Q: The target is a YlxR domain-containing protein from Bacillota, with this sequence: MKKKTPPMRICVGCGELCNKKEMLRIVASPEGTIAIDRTGKAAGRGAYIEPKAECFETAYKAKRLERSLKRAVSADIYENLKAELGLNEAE

The starting binder is a nanobody, with this sequence: QVQLQESGGGLVQPGGSLRLSCAASGRTFSNYDMSWFRQAPGKEREFVAVAEGNGGRTFYADSVQGRFTVSRDDAKNTVYLQMNSLKPEDTAVYYCAIDIIENGRRVEEYWGQGTQVTVSS

Predicted starting complex, target first:
């Protein structure tokens, strides 16, 4: 039997196609609200990022969420994303 | 090969207007989004506006909505930012940016050199 290709999305960090199940989704709702979407089903434009420090750092520095979502993205959203990805190791 | 050159910055009084241009060369960008970002001293670069490629929509940061208008002239490979009702907090270096995504990959990203906008009485 032939298997279908898994759903792939661009990681905003590295810019490569990755399995979207392996990434966290950030969504801009039609009303303009930006939130982390744990369901994968929230309405709106989505951006995806792998849970890797280098992907987060690149996305933050190059403002890849803003470019992908076409909205301003606050520092608070980036800090929440960093925590959600498990990258807030203070030590 | 590829170059982005911003122009049109300057010193302007609060309530004034400026029009920025970003001329792209080296290839055609009509099917790619062209964006404006800005960076004030000591702050992070922030999104201002985007004009989608292929005759798509425009989007704006809340802080500039209703005051700034982004447009493009694809025959001239140029994106514009019309800035009205300028405020001191609009003072920043303004950058244009283009993302190239092909075959499902981010192939290139380009930033201009920046043009200074200063809003001061």
């Amino acid at each position: 039997m032939k298997k279908k290709t898994p759903p792939m999305r661009i990681c905003v960090g590295c810019g490569e196609l990755c399995n979207k199940k392996e990434m966290l989704r950030i969504v801009a709702s039609p009303e303009g609200t930006i939130a982390i979407d744990r369901t994968g089903k929230a309405a709106g434009r989505g951006a995806y990022i792998e849970p890797k420090a280098e992907c987060f750092e690149t996305a933050y520095k190059a403002k890849r969420l803003e470019r992908s979502l076409k909205r301003a993205v606050s520092a608070d959203i980036y800090e929440n994303l960093k925590a959600e990805l498990g990258l807030n190791e203070a030590e | 090969q590829v170059q982005l050159q911003e122009s049109g910055g300057g010193l302007v009084q609060p309530g004034g207007s400026l029009r920025l241009s970003c001329a792209a060369s080296g290839r055609t960008f009509s099917n790619y989004d062209m964006s404006w970002f800005r960076q004030a001293p000591g702050k992070e670069r922030e999104f201002v506006a985007v004009a989608e490629g292929n005759g798509g929509r425009t989007f704006y940061a809340d802080s500039v909505q209703g005051r700034f208008t982004v447009s493009r002239d694809d025959a001239k490979n140029t994106v514009y930012l019309q800035m009205n009702s300028l405020k001191p907090e609009d003072t920043a270096v303004y950058y244009c940016a283009i993302d190239i995504i092909e075959n499902g990959r981010r192939v290139e990203e380009y930033w201009g050199q920046g043009t200074q906008v200063t809003v001061s009485s």

Where do they meet?

A: The site includes the target's helical Y60, A62, R64, E66 and R67, its loop residues K63, K70, R71 and A72, and its strand residues I10, G15, E16 and R45. Numbering runs sequentially along each chain, with no antibody scheme. Every structure and outcome here is a computed view of the interface, not a laboratory measurement. Each trial mutates the incumbent, the best binder so far.

Q: The first trial is R105->H + E109->R in CDR3, where R105 forms a salt bridge with target E16, and E109 with target R64 and R67. Is the binder predicted to attach better?

A: No, far less well, and no reliable bound arrangement emerges. Arginine facing the target's arginines probably causes repulsion, though this trial cannot separate the mutations.

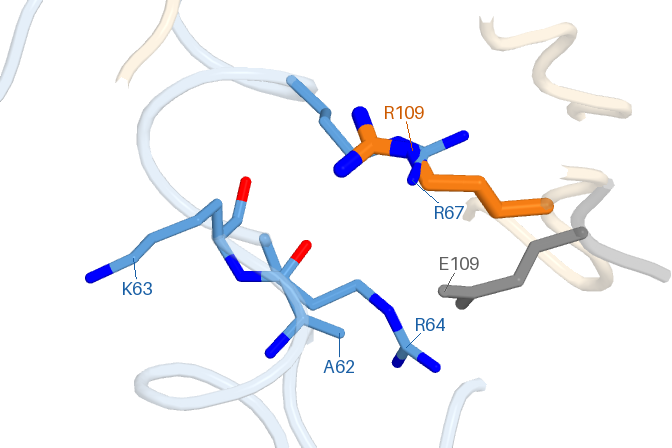
E109->R overlaid on the incumbent's pose near target A62, K63, R64 and R67, with the old side chain gray, the new one orange and target residues blue. Only one of the repeated predictions is pictured each time, with dashes for its possible hydrogen bonds; the text follows the consensus of the predictions, so the two can differ.

Q: Is R105->H alone, replacing the salt-bridge partner of target E16, harmful or helpful?

A: Neither; the prediction is roughly neutral, and the starting design stays. H105 hydrogen-bonds to target E16, apparently an adequate substitute. That points to E109->R as the main problem in the previous pair.

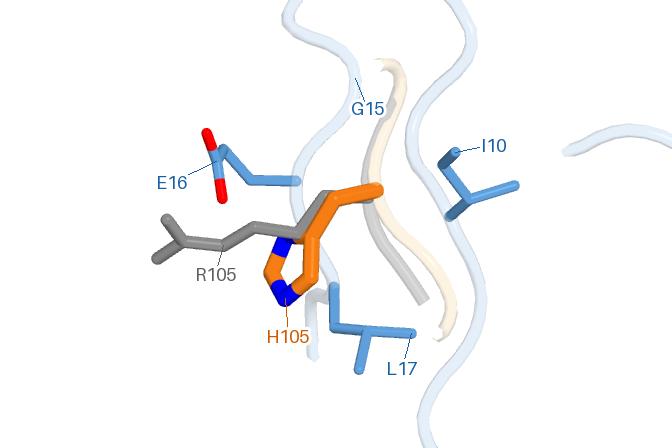
R105->H with target I10, G15, E16 and L17.

Q: Binder R106 lies against target G15 and R64, bonding backbone to backbone with G15, while E109 pairs with the target's arginines. Can R106->T + E109->S out-bind the incumbent?

A: No, it ties in the prediction and is dropped. T106 only grazes target I10, and S109 target R67. Removing R106's positive charge from beside target R64 and R67 may offset the lost contacts.

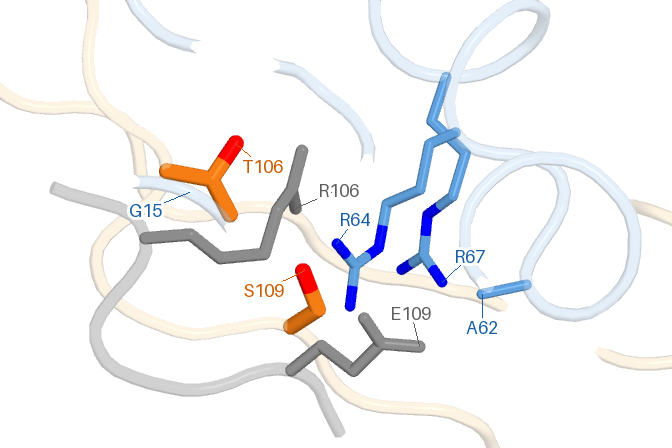
R106->T + E109->S with target G15, A62, R64 and R67.

Q: V50 in CDR2 rests against target K70, and D99 in CDR3 makes a salt bridge with target R67. What consequence does V50->S + D99->I have?

A: Predicted binding becomes much weaker, with no dependable placement of the binder. Depriving target R67 of an acidic partner is a plausible cause, but either mutation could contribute.

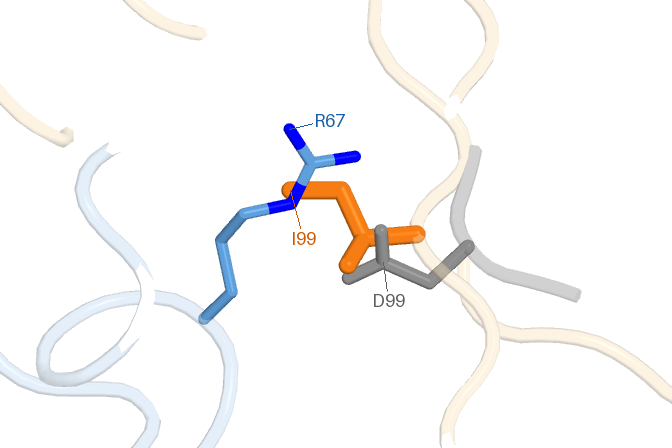
D99->I overlaid on the incumbent's pose, with target R67.

Q: I101 in CDR3 has no consistent contact with the target. In what direction, if any, would I101->Y move binding?

A: Modelled binding stays put, so I101 remains. The tyrosine finds no lasting partner either, which probably explains why its larger ring adds nothing.

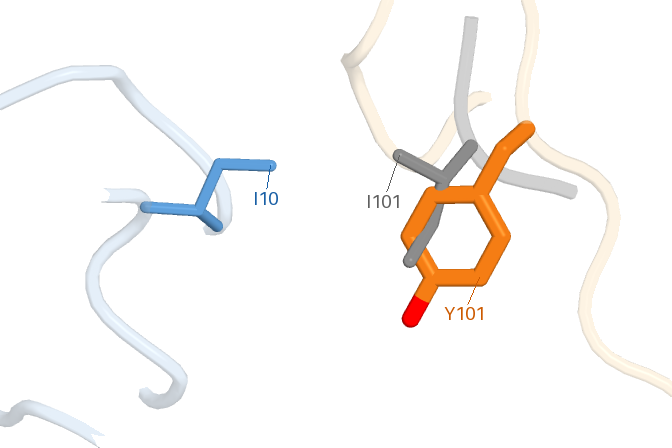
I101->Y with target I10.

Q: In CDR2, E52 and F59 both lie against target K70, and E52 forms a salt bridge with it. Would E52->Y + F59->I bind less well than the incumbent?

A: Yes, far less well by prediction, and no trustworthy complex results. The lysine loses an opposite charge and an aromatic neighbour together, and either loss might matter.

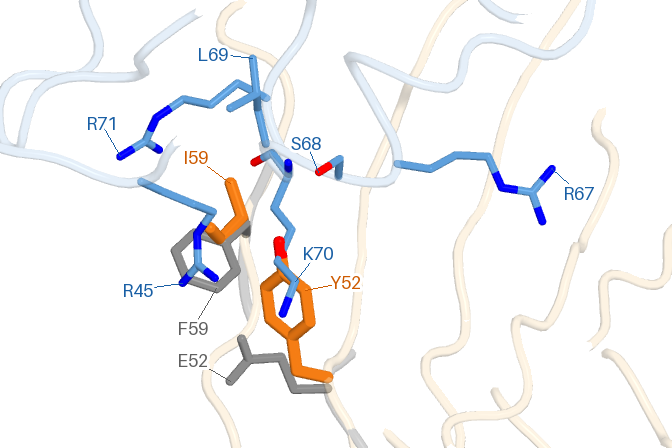
E52->Y + F59->I overlaid on the incumbent's pose, with target R45, R67, S68, L69, K70 and R71.

Q: E52->S + I98->V replaces that same partner of target K70, plus a CDR3 residue that just brushes target R67. Does the binder attach better?

A: No, it is expected to attach about as before, and neither mutation is kept. S52 hydrogen-bonds to target K70, and the backbone of V98 to target R67. A small polar group seems able to stand in for the acid, at least alongside V98.

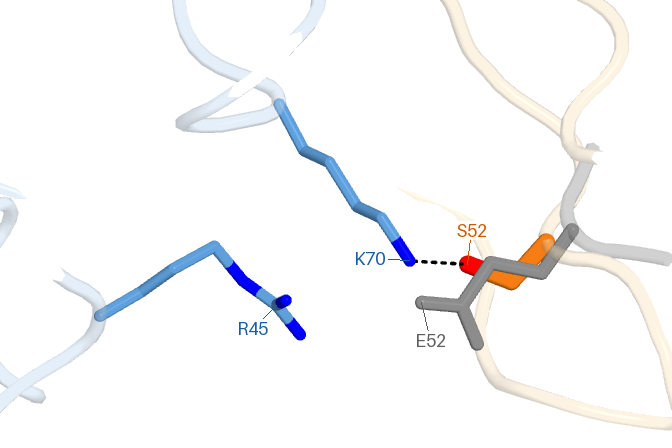
E52->S with target R45 and K70.

Q: Binder E109 leans on target R64 and forms salt bridges with it and R67. Is E109->T harmful or helpful?

A: Helpful, according to the prediction, and this becomes the incumbent. T109 sits against target A62 and R67 and hydrogen-bonds to R64 and R67. Nearby, binder V107 gains contact with target I10 and a backbone hydrogen bond with G15, binder R106 leaves the like-charged target R64, and binder W111 loses contact with target R67. The shorter side chain may let CDR3 settle better while still offering the arginines a polar partner.

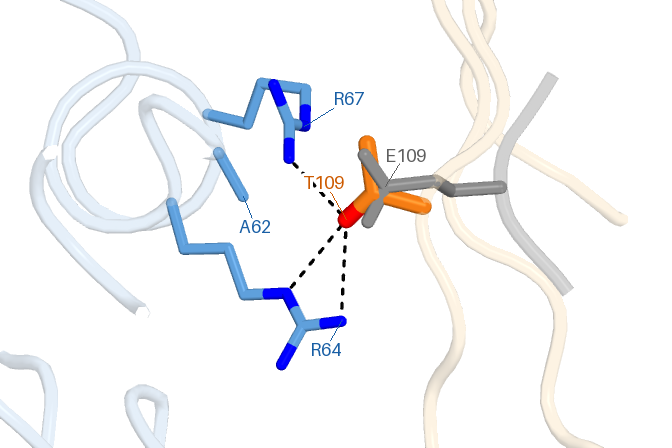
E109->T with target A62, R64 and R67.

Q: E108 in CDR3 only skims target R64. Can E108->D out-bind the new incumbent?

A: No, the computed result is a tie, so E108 stays. D108 has no persistent contact. The backbone of binder I98 gains a hydrogen bond to target R67 while T109 loses its own, which may be an even exchange.

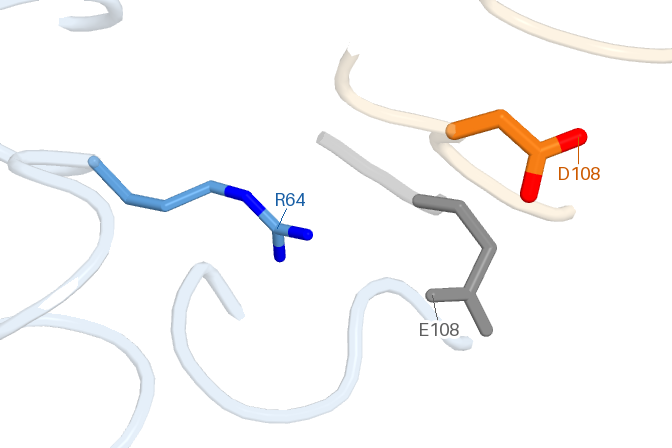
E108->D with target R64.

Q: Binder R106 now rests against target E16. What consequence does R106->F have?

A: Binding is predicted to weaken. F106 contacts target I10, G15 and R64 and bonds to the G15 backbone, while binder R105 regains its salt bridge with target E16. However, binder V107 loses its hold on I10 and G15. The phenylalanine seems to displace its neighbour from that patch, an apparently poor trade.

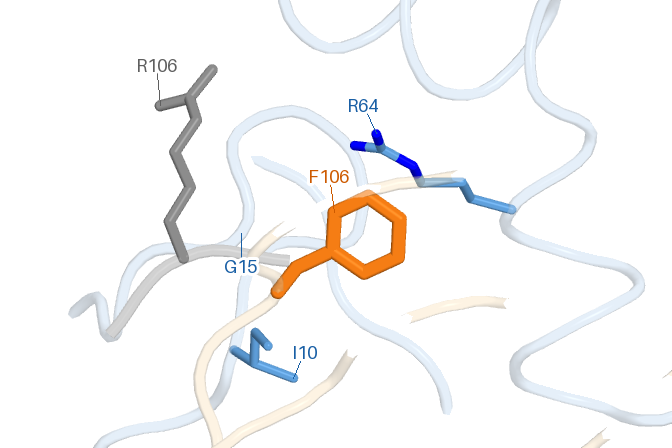
R106->F with target I10, G15 and R64, the incumbent overlaid on the variant's pose.

Q: R57 in CDR2 has no stable target contact, while binder T109 engages target A62, R64 and R67. In what direction would R57->G + T109->D move binding?

A: In neither direction, as modelled, so the incumbent stands. D109 forms a salt bridge with target R64, and the backbone bond to target G15 passes from binder V107 to R106, with V107 also leaving target I10. Gains and losses may cancel, though the effect of G57 cannot be separated out.

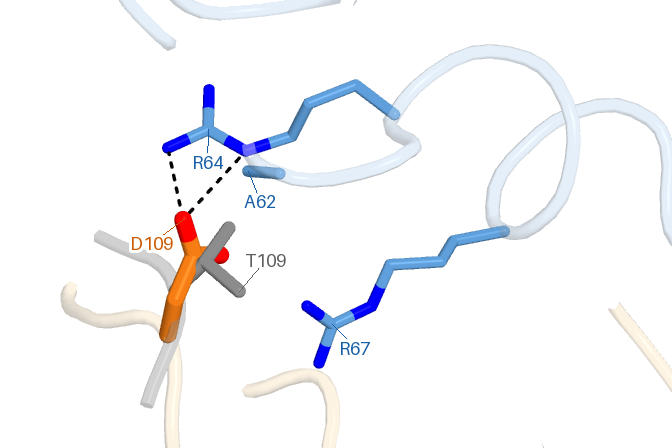
T109->D with target A62, R64 and R67.

Q: E52->M replaces the binder glutamate that pairs with target K70. Would it bind less well than the incumbent?

A: Yes, much less well in the prediction, which gives no credible bound position. Methionine offers similar length but no charge and little hydrogen bonding, so the lysine probably misses a polar partner.

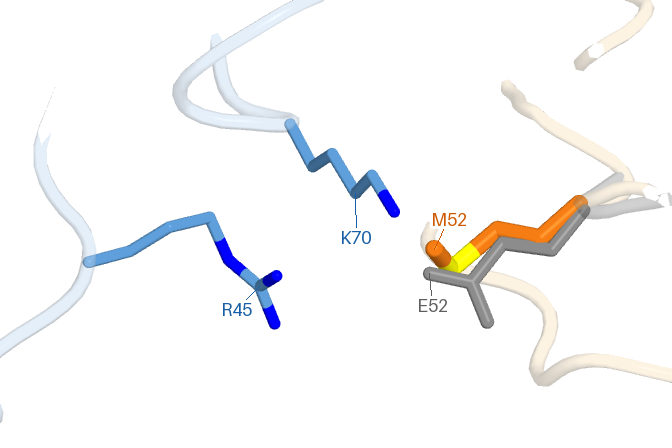
E52->M overlaid on the incumbent's pose, with target R45 and K70.

Q: E52->D + D99->Y changes the binder acids paired with target K70 and R67, respectively. Does this attach better?

A: No, predicted attachment is far poorer, and the new contacts cannot be assigned reliably. Position 52 keeps its charge, which casts suspicion on Y99, but aspartate's shorter reach could also matter.

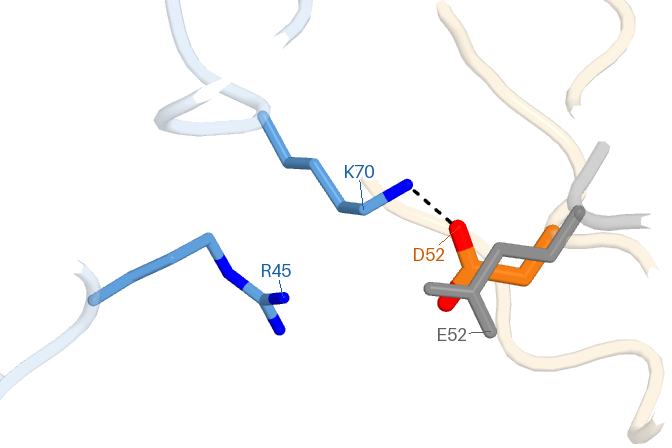
E52->D with target R45 and K70.

Q: Is E52->L, again at the salt bridge with target K70, harmful or helpful?

A: Very harmful, as computed, with no convincing docked arrangement. Leucine, like methionine, cannot satisfy a charged amino group. Together with the tolerated serine variant, this suggests that binder position 52 needs a well-placed polar group.

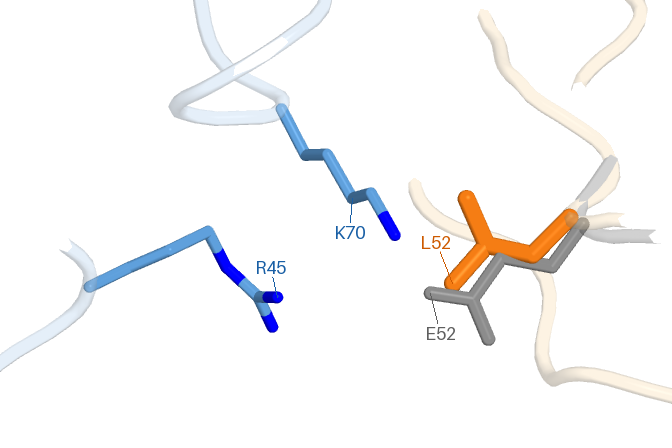
E52->L overlaid on the incumbent's pose, with target R45 and K70.

Q: Binder V50 makes a nonpolar contact with target K70. Can V50->Q out-bind the incumbent?

A: Yes, it is predicted to, and Q50 joins T109 in the incumbent. The glutamine hydrogen-bonds to target K70 and the backbone of target R67, while binder D99 gains a salt bridge with target R64. An amide can both donate and accept hydrogen bonds, so it probably satisfies groups that valine cannot.

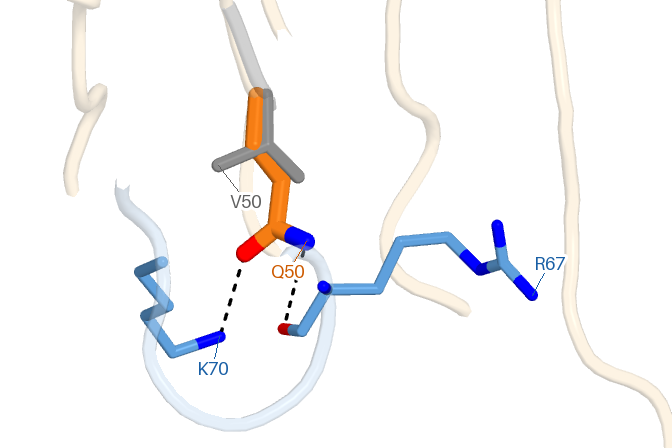
V50->Q with target R67 and K70.

Q: T28 in CDR1 has no regular target contact. Binder V107 touches target I10 and G15, and its backbone bonds to G15 and R64. What consequence does T28->S + V107->L have?

A: Predicted binding becomes stronger, and both mutations are carried forward. L107 keeps the G15 backbone bond and fits against target I10, G15 and R64. Binder A97 and T109 pick up contacts with target R67 and A62, respectively, although D99 loses its bridge to target R64. S28 still has no regular partner, so fuller packing by leucine is the likelier cause, but the pair does not establish that.

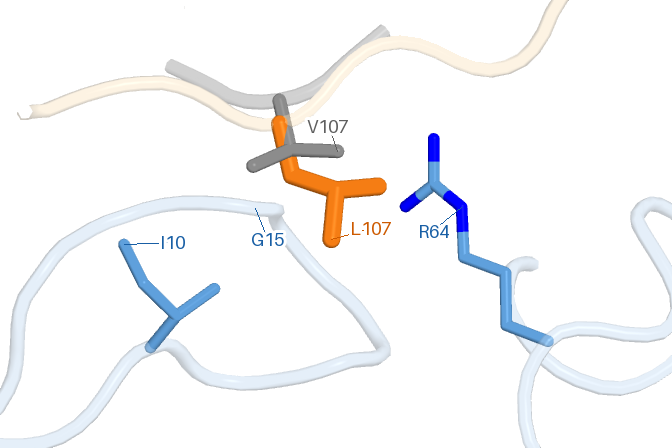
V107->L with target I10, G15 and R64.

Q: With binder L107 set against target I10, G15 and R64, in what direction would L107->G move binding?

A: Sharply downward in the prediction. G107 makes only a glancing contact with target R64, and binder A97, R106 and T109 lose their respective contacts with target R67, E16 and A62. The G15 backbone bond goes too, although glycine could form it, which suggests that the leucine side chain holds the loop in place.

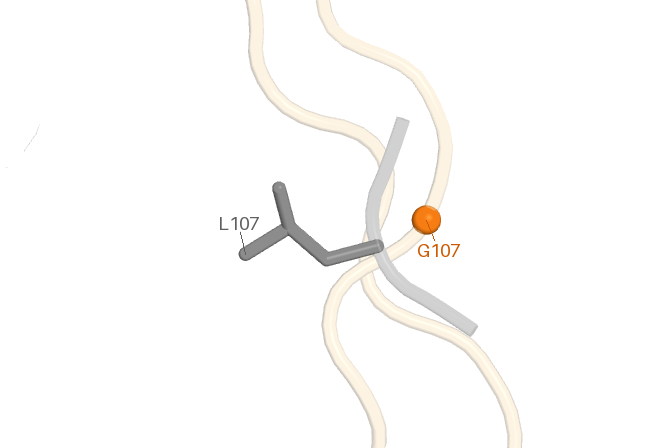
L107->G with the incumbent overlaid on the variant's pose and no target residue near enough to draw.

Q: Binder D99 lies against target R67 and forms a salt bridge with it. Would D99->I alone bind less well than the incumbent?

A: Yes, it is expected to bind far less well, and no well-defined complex appears. Isoleucine cannot balance the arginine's charge, which is the likely reason. It also fits the poor predictions for both earlier pairs that replace D99.

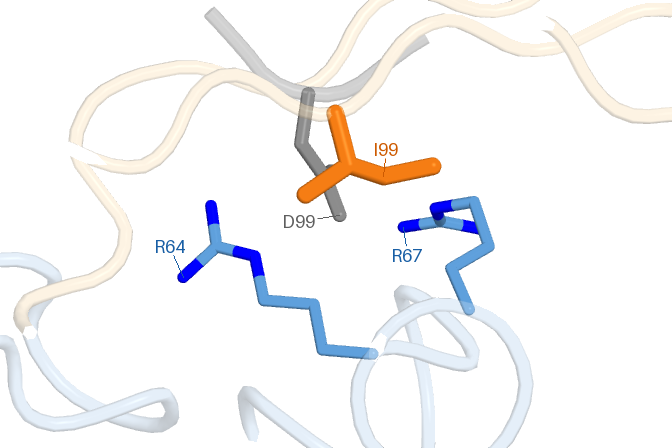
D99->I overlaid on the incumbent's pose, with target R64 and R67.

Q: Which design comes out best overall?

A: The one carrying T28->S + V50->Q + V107->L + E109->T. It is predicted to bind far better than the start, and its interface is modelled with confidence. Its sequence is: QVQLQESGGGLVQPGGSLRLSCAASGRSFSNYDMSWFRQAPGKEREFVAQAEGNGGRTFYADSVQGRFTVSRDDAKNTVYLQMNSLKPEDTAVYYCAIDIIENGRRLETYWGQGTQVTVSS

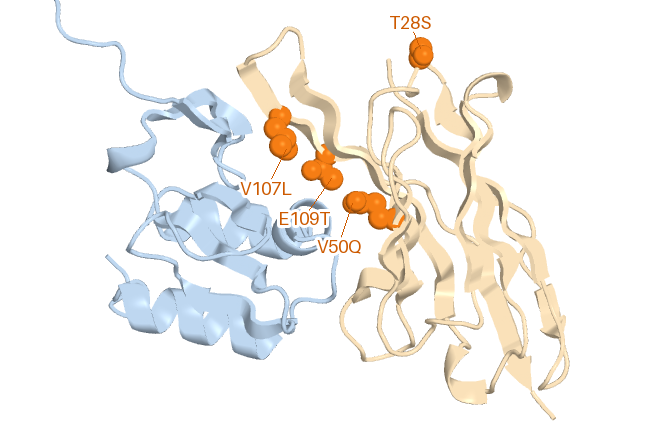
The whole final complex, with the target pale blue, the binder pale orange and the side chains that differ from the start as orange spheres.

Q: What does this target want from a binder?

A: The predictions favor acidic and polar partners for its basic patch. Target R67 calls for aspartate at binder position 99. Target K70 is met by binder D33, a hydrogen-bonding glutamine at 50 and glutamate at 52, where serine may also serve. At binder 109, a short polar residue such as threonine suits target R64 and R67.

They also favor a hydrophobic side chain such as leucine at binder 107, covering target I10 while its backbone pairs with G15. The binder's framework residues F37 and F47 lie along the target's stretch from K63 to A72, although no trial tests them or D33.

The changes to avoid, on these predictions, are nonpolar residues at binder 52 or 99, glycine at 107, phenylalanine at 106 and probably a positive charge at 109.